# Nanobody substitutions against a bacterial RidA family protein

The target is a bacterial RidA family protein.

Target sequence: MEITSIDPQGRSYAQGALLTGATRLLYISGQVPETPDGAVPGDFEAQCRLAWDNVLGVLARAGLSKEHLVKVTVFLSDRRHREANSRIRHEVLGGHSPALTVVITGIYDEAWLLEIEAVAAA

Starting nanobody, numbered sequentially: QVQLVESGGGSVQAGGSLRLSCAASGVVSSIQYMGWFRQAPGKQREFVAAIMLLTGSTYYADSVKGRFTITRDNAKNTMYLQMDSLKPEDTAVYYCNAAATTPSLGLKKYWGQGTQVTVSS

Predicted starting complex, target first:
């Protein structure tokens, strides 16, 4: 299996992700910034890292890692979170560049400052 | 199965320190999350701190941030909560918990029996 990043610019996303030879697809439901027991940190950076931890946790339970991510969609509650969102994504993904969408929108619970859904393949 | 045993509770004067331990046994390789909750008499159980084992990320309730530190010794499968600058409002039963991957790829939660922390004014 191979994921080819189309036009990655070193910012941990690409204009597209071409998937070749995959035999498994994993659709990851929107991960919210809750611990398994429902605790929600107060500040955006903690919530953002936690939402990513939850994405990575689902990947790990399926025997996958961040390098298997093909598409990521981030829902942000407010534009003021743009910089922190981009910086933390880069810290998490490093050199891996999935296709990415980020939109500003209401989130299902007012306490949640973001939600992350994703697709992975192997 | 995962089993959790807390220790290190006790009585201390305000401003003092305590270190809680939570030893995990059983199928410890499946644990993805460990955390601490506390419950004071007549109150709901509340989140204190957590550590995500995959990344090492730590999370804290606002009320304890800067005073409490969660760490883990992977070799001993033991989580610690260092509690500094303790206040009377930190008085509670402290519970260790964990979430571990099941064969169906879900998470199952486990709780310890709790350890009493009492902070005198």
């Amino acid at each position: 299996m191979e994921i080819t990043s189309i036009d990655p610019q070193g910012r941990s996303y690409a204009q597209g992700a071409l998937l070749t030879g995959a035999t498994r697809l994993l659709y990851i439901s929107g991960q919210v910034p809750e611990t398994p027991d429902g605790a929600v940190p107060g500040d955006f950076e903690a919530q953002c890292r936690l939402a990513w931890d939850n994405v990575l946790g689902v990947l790990a339970r399926a025997g996958l890692s961040k390098e298997h991510l093909v598409k990521v969609t981030v829902f942000l509650s407010d534009r003021r979170h743009r910089e922190a969102n981009s910086r933390i994504r880069h810290e998490v993904l490093g050199g891996h560049s999935p296709a990415l969408t980020v939109v500003i929108t209401g989130i299902y619970d007012e306490a949640w400052l973001l939600e992350i859904e994703a697709v992975a393949a192997a | 199965q995962v089993q959790l045993v807390e220790s290190g509770g006790g009585s201390v004067q305000a401003g003092g320190s305590l270190r809680l331990s939570c030893a995990a046994s059983g199928v410890v390789s499946s644990i993805q999350y460990m955390g601490w909750f506390r419950q004071a008499p007549g109150k709901q159980r509340e989140f204190v701190a957590a550590i995500m084992l995959l990344t090492g990320s730590t999370y804290y309730a606002d009320s304890v941030k800067g005073r409490f530190t969660i760490t883990r010794d992977n070799a001993k499968n033991t989580m610690y909560l260092q509690m500094d600058s303790l206040k009377p409002e930190d008085t509670a039963v402290y519970y260790c918990n964990a979430a571990a991957t099941t064969p169906s790829l879900g998470l199952k939660k486990y709780w310890g029996q709790g350890t009493q922390v009492t902070v005198s004014s």

All structures and binding outcomes here were predicted, and none was tested experimentally.

## T55Y

The binder's Thr55, in CDR2, rested against target Asp53 and hydrogen-bonded to it. The predicted outcome for T55Y, compared with the starting design, was a loss. Tyrosine touched target Leu56 instead, probably reaching too far to keep the short hydrogen bond. The substitution was dropped.

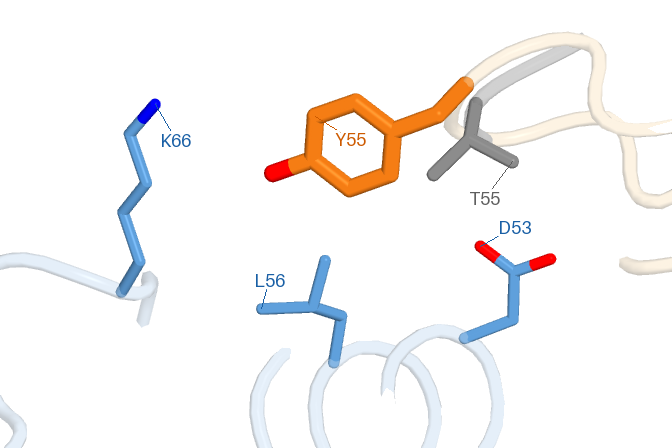
T55Y near target Asp53, Leu56 and Lys66, with the old side chain gray, the new one orange and target residues blue. These views use one predicted model apiece and draw its polar contacts as dashes; the discussion ignores those that don't recur across predictions.

## L54F

Leu54 in CDR2 lay against the target's helical Leu56. With L54F, the binder was expected to bind far less avidly than the starting design. The ring moved to target Gly57 and Ala60, suggesting that it could not reproduce the fit between the leucines. Leu54 stayed.

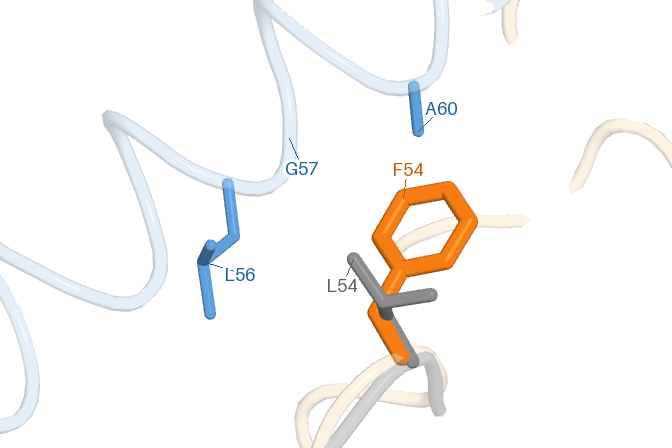
L54F with target Leu56, Gly57 and Ala60.

## S57N and K109M

Ser57 in CDR2 hydrogen-bonded to target Asp53, while Lys109 in CDR3 bonded to the backbone of target Pro36 and formed a salt bridge with Asp37. For this variant, predicted binding improved over the start, making it the best design so far. Asn57 kept the hydrogen bond and also nestled against Asp53, while Met109 traded the polar contacts for nonpolar contact with Pro36. Either could have helped.

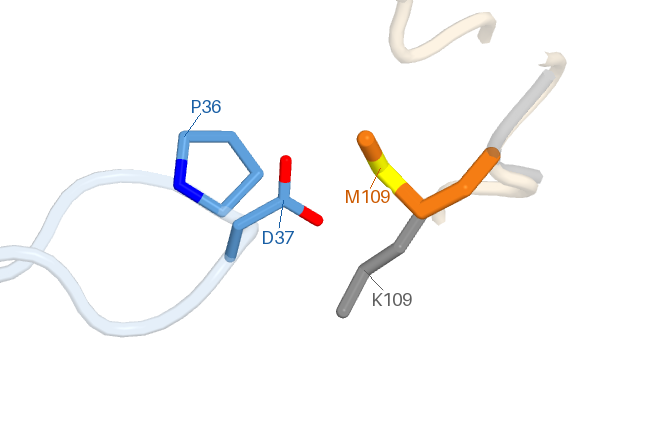
K109M with target Pro36 and Asp37.

## G106D

Gly106 in CDR3 only grazed target Arg61. Against the best design so far, G106D was a computed gain and was carried forward. Aspartate also only grazed Arg61, but the binder's Gln32 engaged target Gly57 and its Leu105 settled against Arg61. The benefit may have come indirectly, through loop shape or a favorable charge near the arginine.

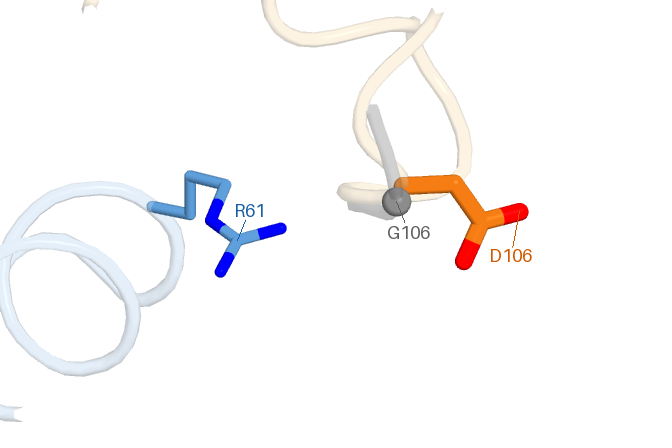
G106D with target Arg61.

## T101Q

Thr101 in CDR3 sat against target Arg61. The T101Q binder was predicted to bind less avidly than the best design so far and was discarded. Glutamine added a hydrogen bond to the Arg61 backbone, but the binder's Gln32 lost Gly57 and its Leu105 lost Arg61. The longer side chain probably crowded its neighbors.

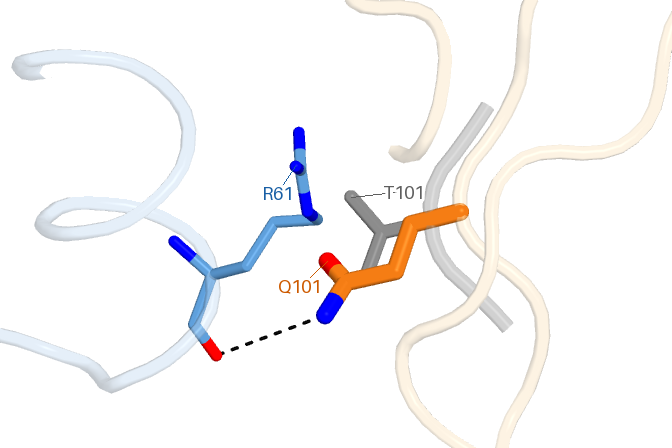
T101Q with target Arg61.

## N97K

Asn97 in CDR3 hydrogen-bonded to Asp37 in a target loop. With N97K, modelled binding deteriorated, so asparagine stayed. Lysine formed a salt bridge with Asp37, and the contacts alone did not explain the loss. Partly burying a charge may have cost more than the pairing returned.

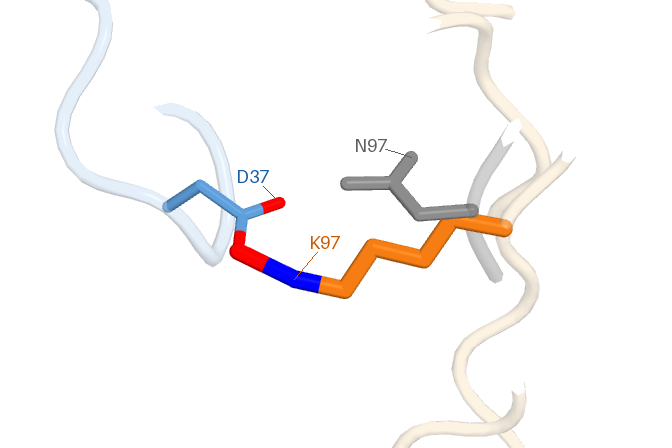
N97K with target Asp37.

## M52R and M109N

Met52 in CDR2 touched target Asp53, and Met109 touched target Pro36. The predicted result of M52R with M109N was a large loss, and neither was kept. Arg52 bonded to the Asp53 backbone without forming a salt bridge, and Asn109 only brushed the target loop. The binder's Tyr33 and Asn97 also lost their hydrogen bonds to Asp37. An unpaired charge, a weaker hold on the loop, or both could have been responsible.

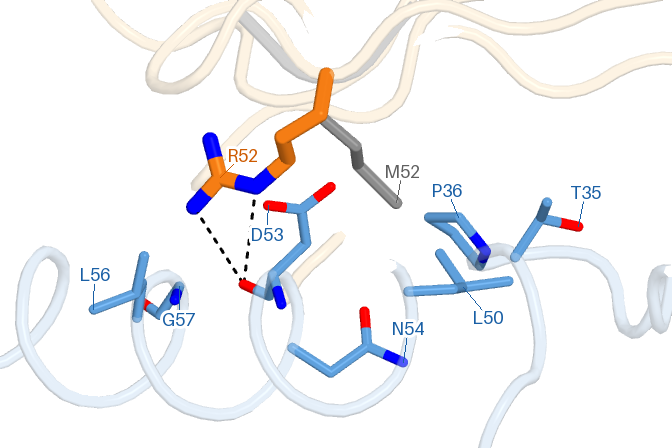
M52R with target Thr35, Pro36, Leu50, Asp53, Asn54, Leu56 and Gly57.

## A99W

Ala99 in CDR3 touched target Pro36. The A99W binder was expected to bind more avidly than the best design so far, and it took over that place. Tryptophan covered Pro36 and Asp37 and hydrogen-bonded to the latter. The binder's Tyr33 switched its hydrogen bond from Asp37 to Asn54, and Met109 lost contact with Pro36. The indole probably suited this loop by offering both a broad face for proline and a donor for aspartate.

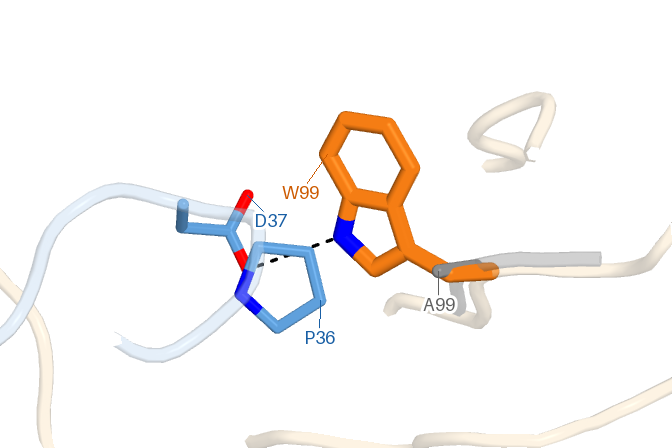
A99W with target Pro36 and Asp37.

## Y33S and L105Y

Tyr33 in CDR1 touched target Pro36 and hydrogen-bonded to Asn54, while Leu105 in CDR3 lay against target Arg61. For this pair, predicted binding deteriorated sharply, and both were dropped. Tyr105 reached Arg61 and Ala62, but Ser33 hardly met Pro36, and the salt bridge from binder Lys65 to target Asp43 disappeared. Removing the ring at 33 was a plausible cause, though it was not tested alone.

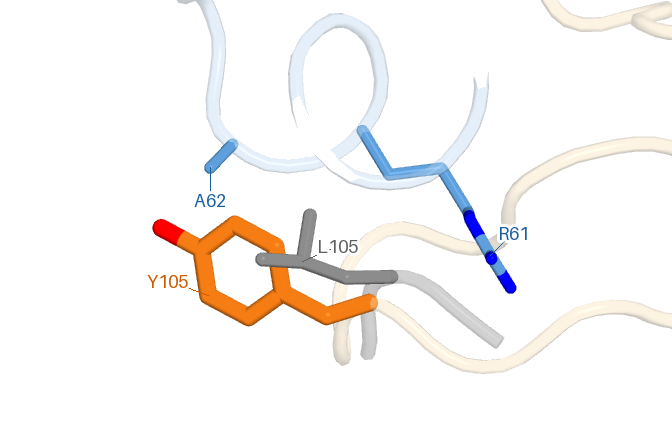
L105Y with target Arg61 and Ala62.

## N57T and Y59M

In CDR2, Asn57 and Tyr59 both hydrogen-bonded to target Asp53, and Tyr59 also touched Leu50 and bonded to its backbone. The computed outcome of N57T with Y59M was a heavy loss, so neither survived. Thr57 kept its hydrogen bond, but Met59 turned toward target Thr35 and Pro41. Losing the tyrosine hydroxyl probably loosened the grip on the helix, although N57T may have contributed.

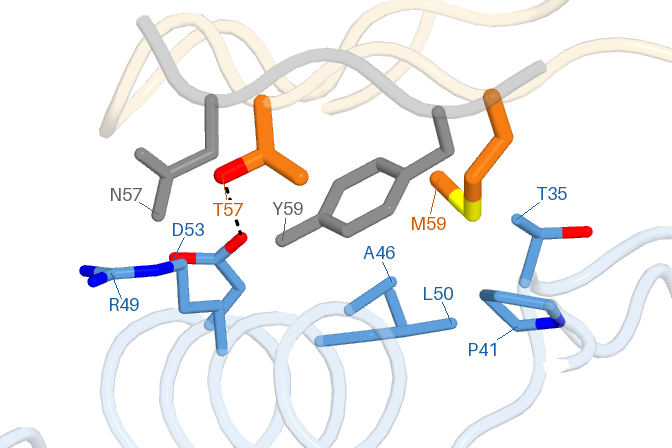
Y59M and N57T with target Thr35, Pro41, Ala46, Arg49, Leu50 and Asp53.

## N97R and L107I

Asn97 hydrogen-bonded to target Asp37, and Leu107 in CDR3 leaned on target Arg61. With N97R and L107I, the binder was predicted to bind less avidly than the best design so far and was set aside. Arg97 formed a salt bridge with Asp37 and Ile107 still touched Arg61, but the binder's Leu54 and Leu105 lost their contacts. Together with N97K, this suggested that long cations fit poorly at 97, though isoleucine could have shared the blame.

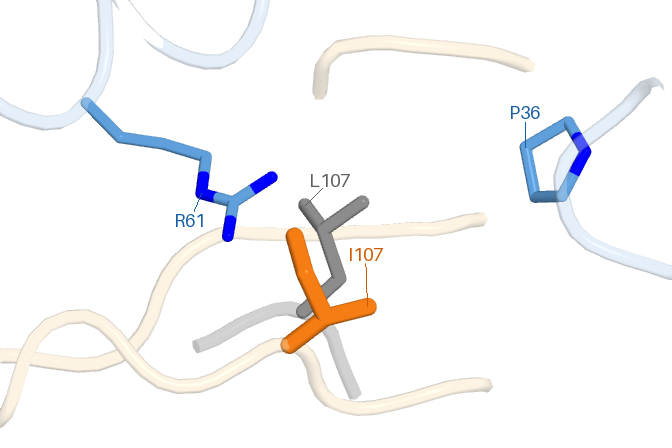
L107I with target Pro36 and Arg61.

## Q32K

Gln32 in CDR1 lay against target Gly57 and Arg61, hydrogen-bonding to the glycine backbone and to the arginine. For Q32K, modelled binding fell steeply, and glutamine stayed. Lysine found no lasting contact, and binder Leu105 also left Arg61. Unlike an amide, lysine cannot both donate and accept hydrogen bonds, and Arg61 may have repelled it.

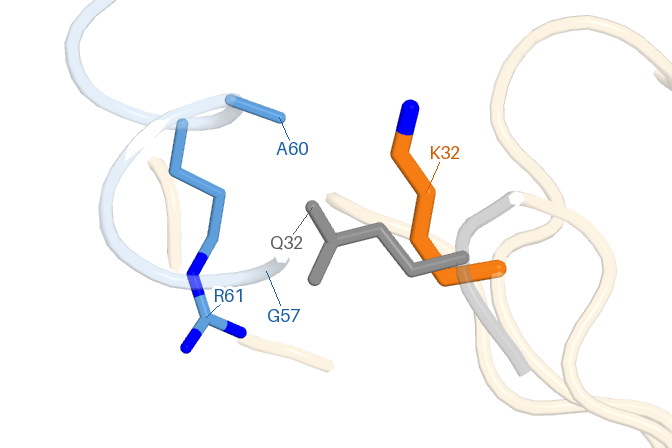
Q32K with target Gly57, Ala60 and Arg61.

## T101Y

Thr101 still rested on target Arg61. The predicted outcome for T101Y was a large loss, and it was dropped. Tyrosine touched Arg61 too, but binder Gln32 no longer lay against Gly57 or bonded to Arg61. As with T101Q, extra bulk seemed to disturb Gln32.

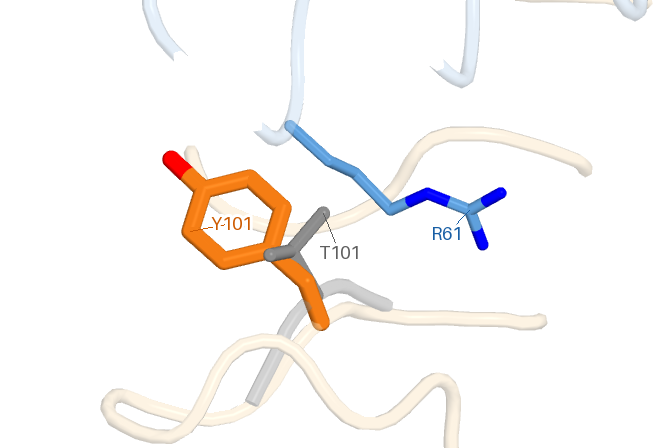
T101Y with target Arg61.

## T101V

This design also replaced Thr101, beside target Arg61. The T101V binder was expected to bind about as avidly as the best design so far, which kept its place. Valine preserved the Arg61 contact, although binder Gln32 lost its hydrogen bond to that residue. Valine is shaped like threonine, so compact size apparently mattered more here than the hydroxyl.

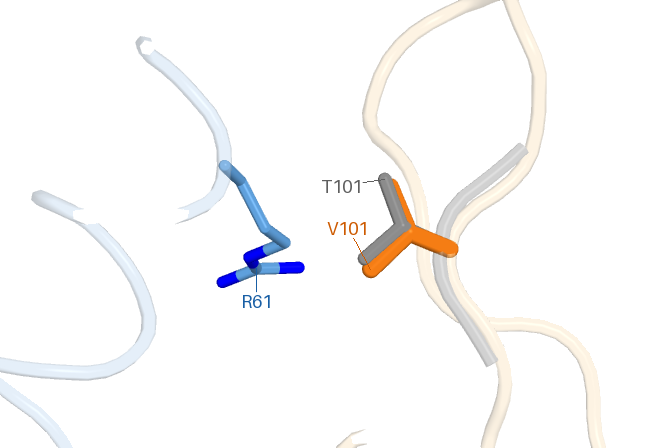
T101V with target Arg61.

## L105S and L107P

The binder's Leu105 and Leu107 both lay against target Arg61. With L105S and L107P, predicted binding deteriorated greatly, and the leucines stayed. Neither new residue held the target, and binder Gln32 lost Gly57. The pair probably stripped nonpolar cover from the arginine's long side chain, and proline may also have reshaped CDR3.

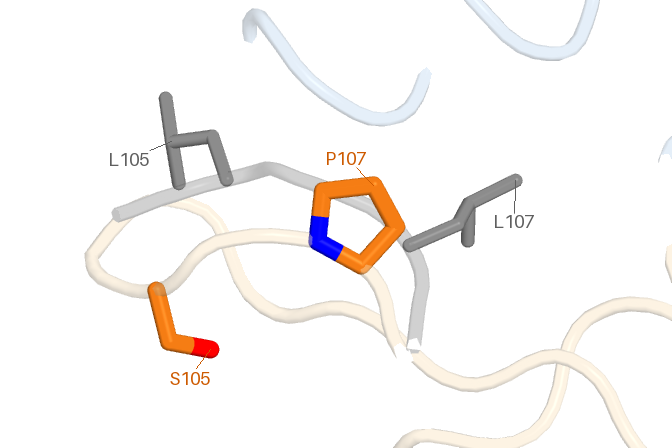
L105S and L107P, with the old binder overlaid on the new pose and no target residue close enough to draw.

## Q32T

Gln32 spanned target Gly57 and Arg61. The computed outcome for Q32T was a large loss, and it was not kept. Threonine made no stable contact, and binder Leu105 again left Arg61. Since this neutral residue fared poorly as lysine had, the site probably needed glutamine's combination of reach and amide chemistry.

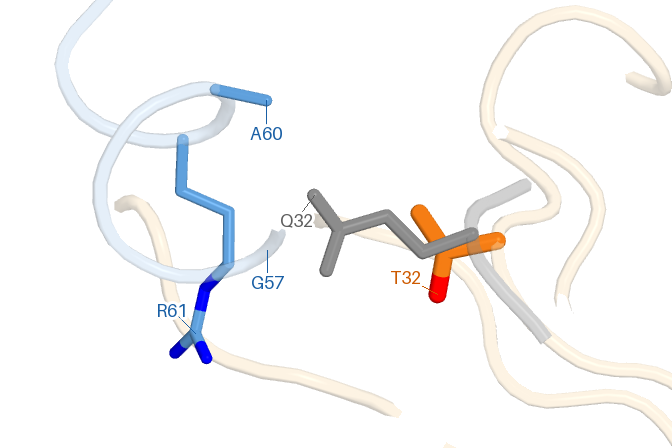
Q32T with target Gly57, Ala60 and Arg61.

## The final design and what the target favors

The best design overall carried S57N, A99W, G106D and K109M, and was predicted to bind far better than the start, with a confidently modelled interface.

Final sequence: QVQLVESGGGSVQAGGSLRLSCAASGVVSSIQYMGWFRQAPGKQREFVAAIMLLTGNTYYADSVKGRFTITRDNAKNTMYLQMDSLKPEDTAVYYCNAWATTPSLDLKMYWGQGTQVTVSS

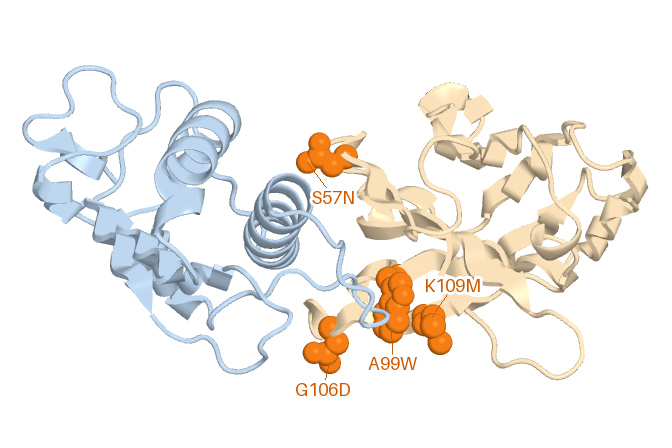
The final complex, with the target pale blue, the binder pale orange and the side chains that differ from the start as orange spheres.

Around target Asp53, the predictions favored neutral hydrogen-bonding side chains on the binder: Thr55, Asn57 and Tyr59. Beside them, Leu54 suited target Leu56, and aromatic rings at 54 or 55 were disfavored.

At the target's Pro36 and Asp37 loop, they favored binder Trp99, with neutral Asn97 and probably Tyr33. Salt bridges to Asp37 were no guarantee of better predicted binding: designs with lysine or arginine at 97 ranked lower, and one that gave up Lys109 ranked higher.

Around target Gly57 and Arg61, they favored binder Gln32, a compact threonine or valine at 101, and Asp106 nearby. Leucines at 105 and 107 also appeared useful, though they were only changed in paired substitutions. The clearest things to avoid here were replacing Gln32 and adding bulk at 101.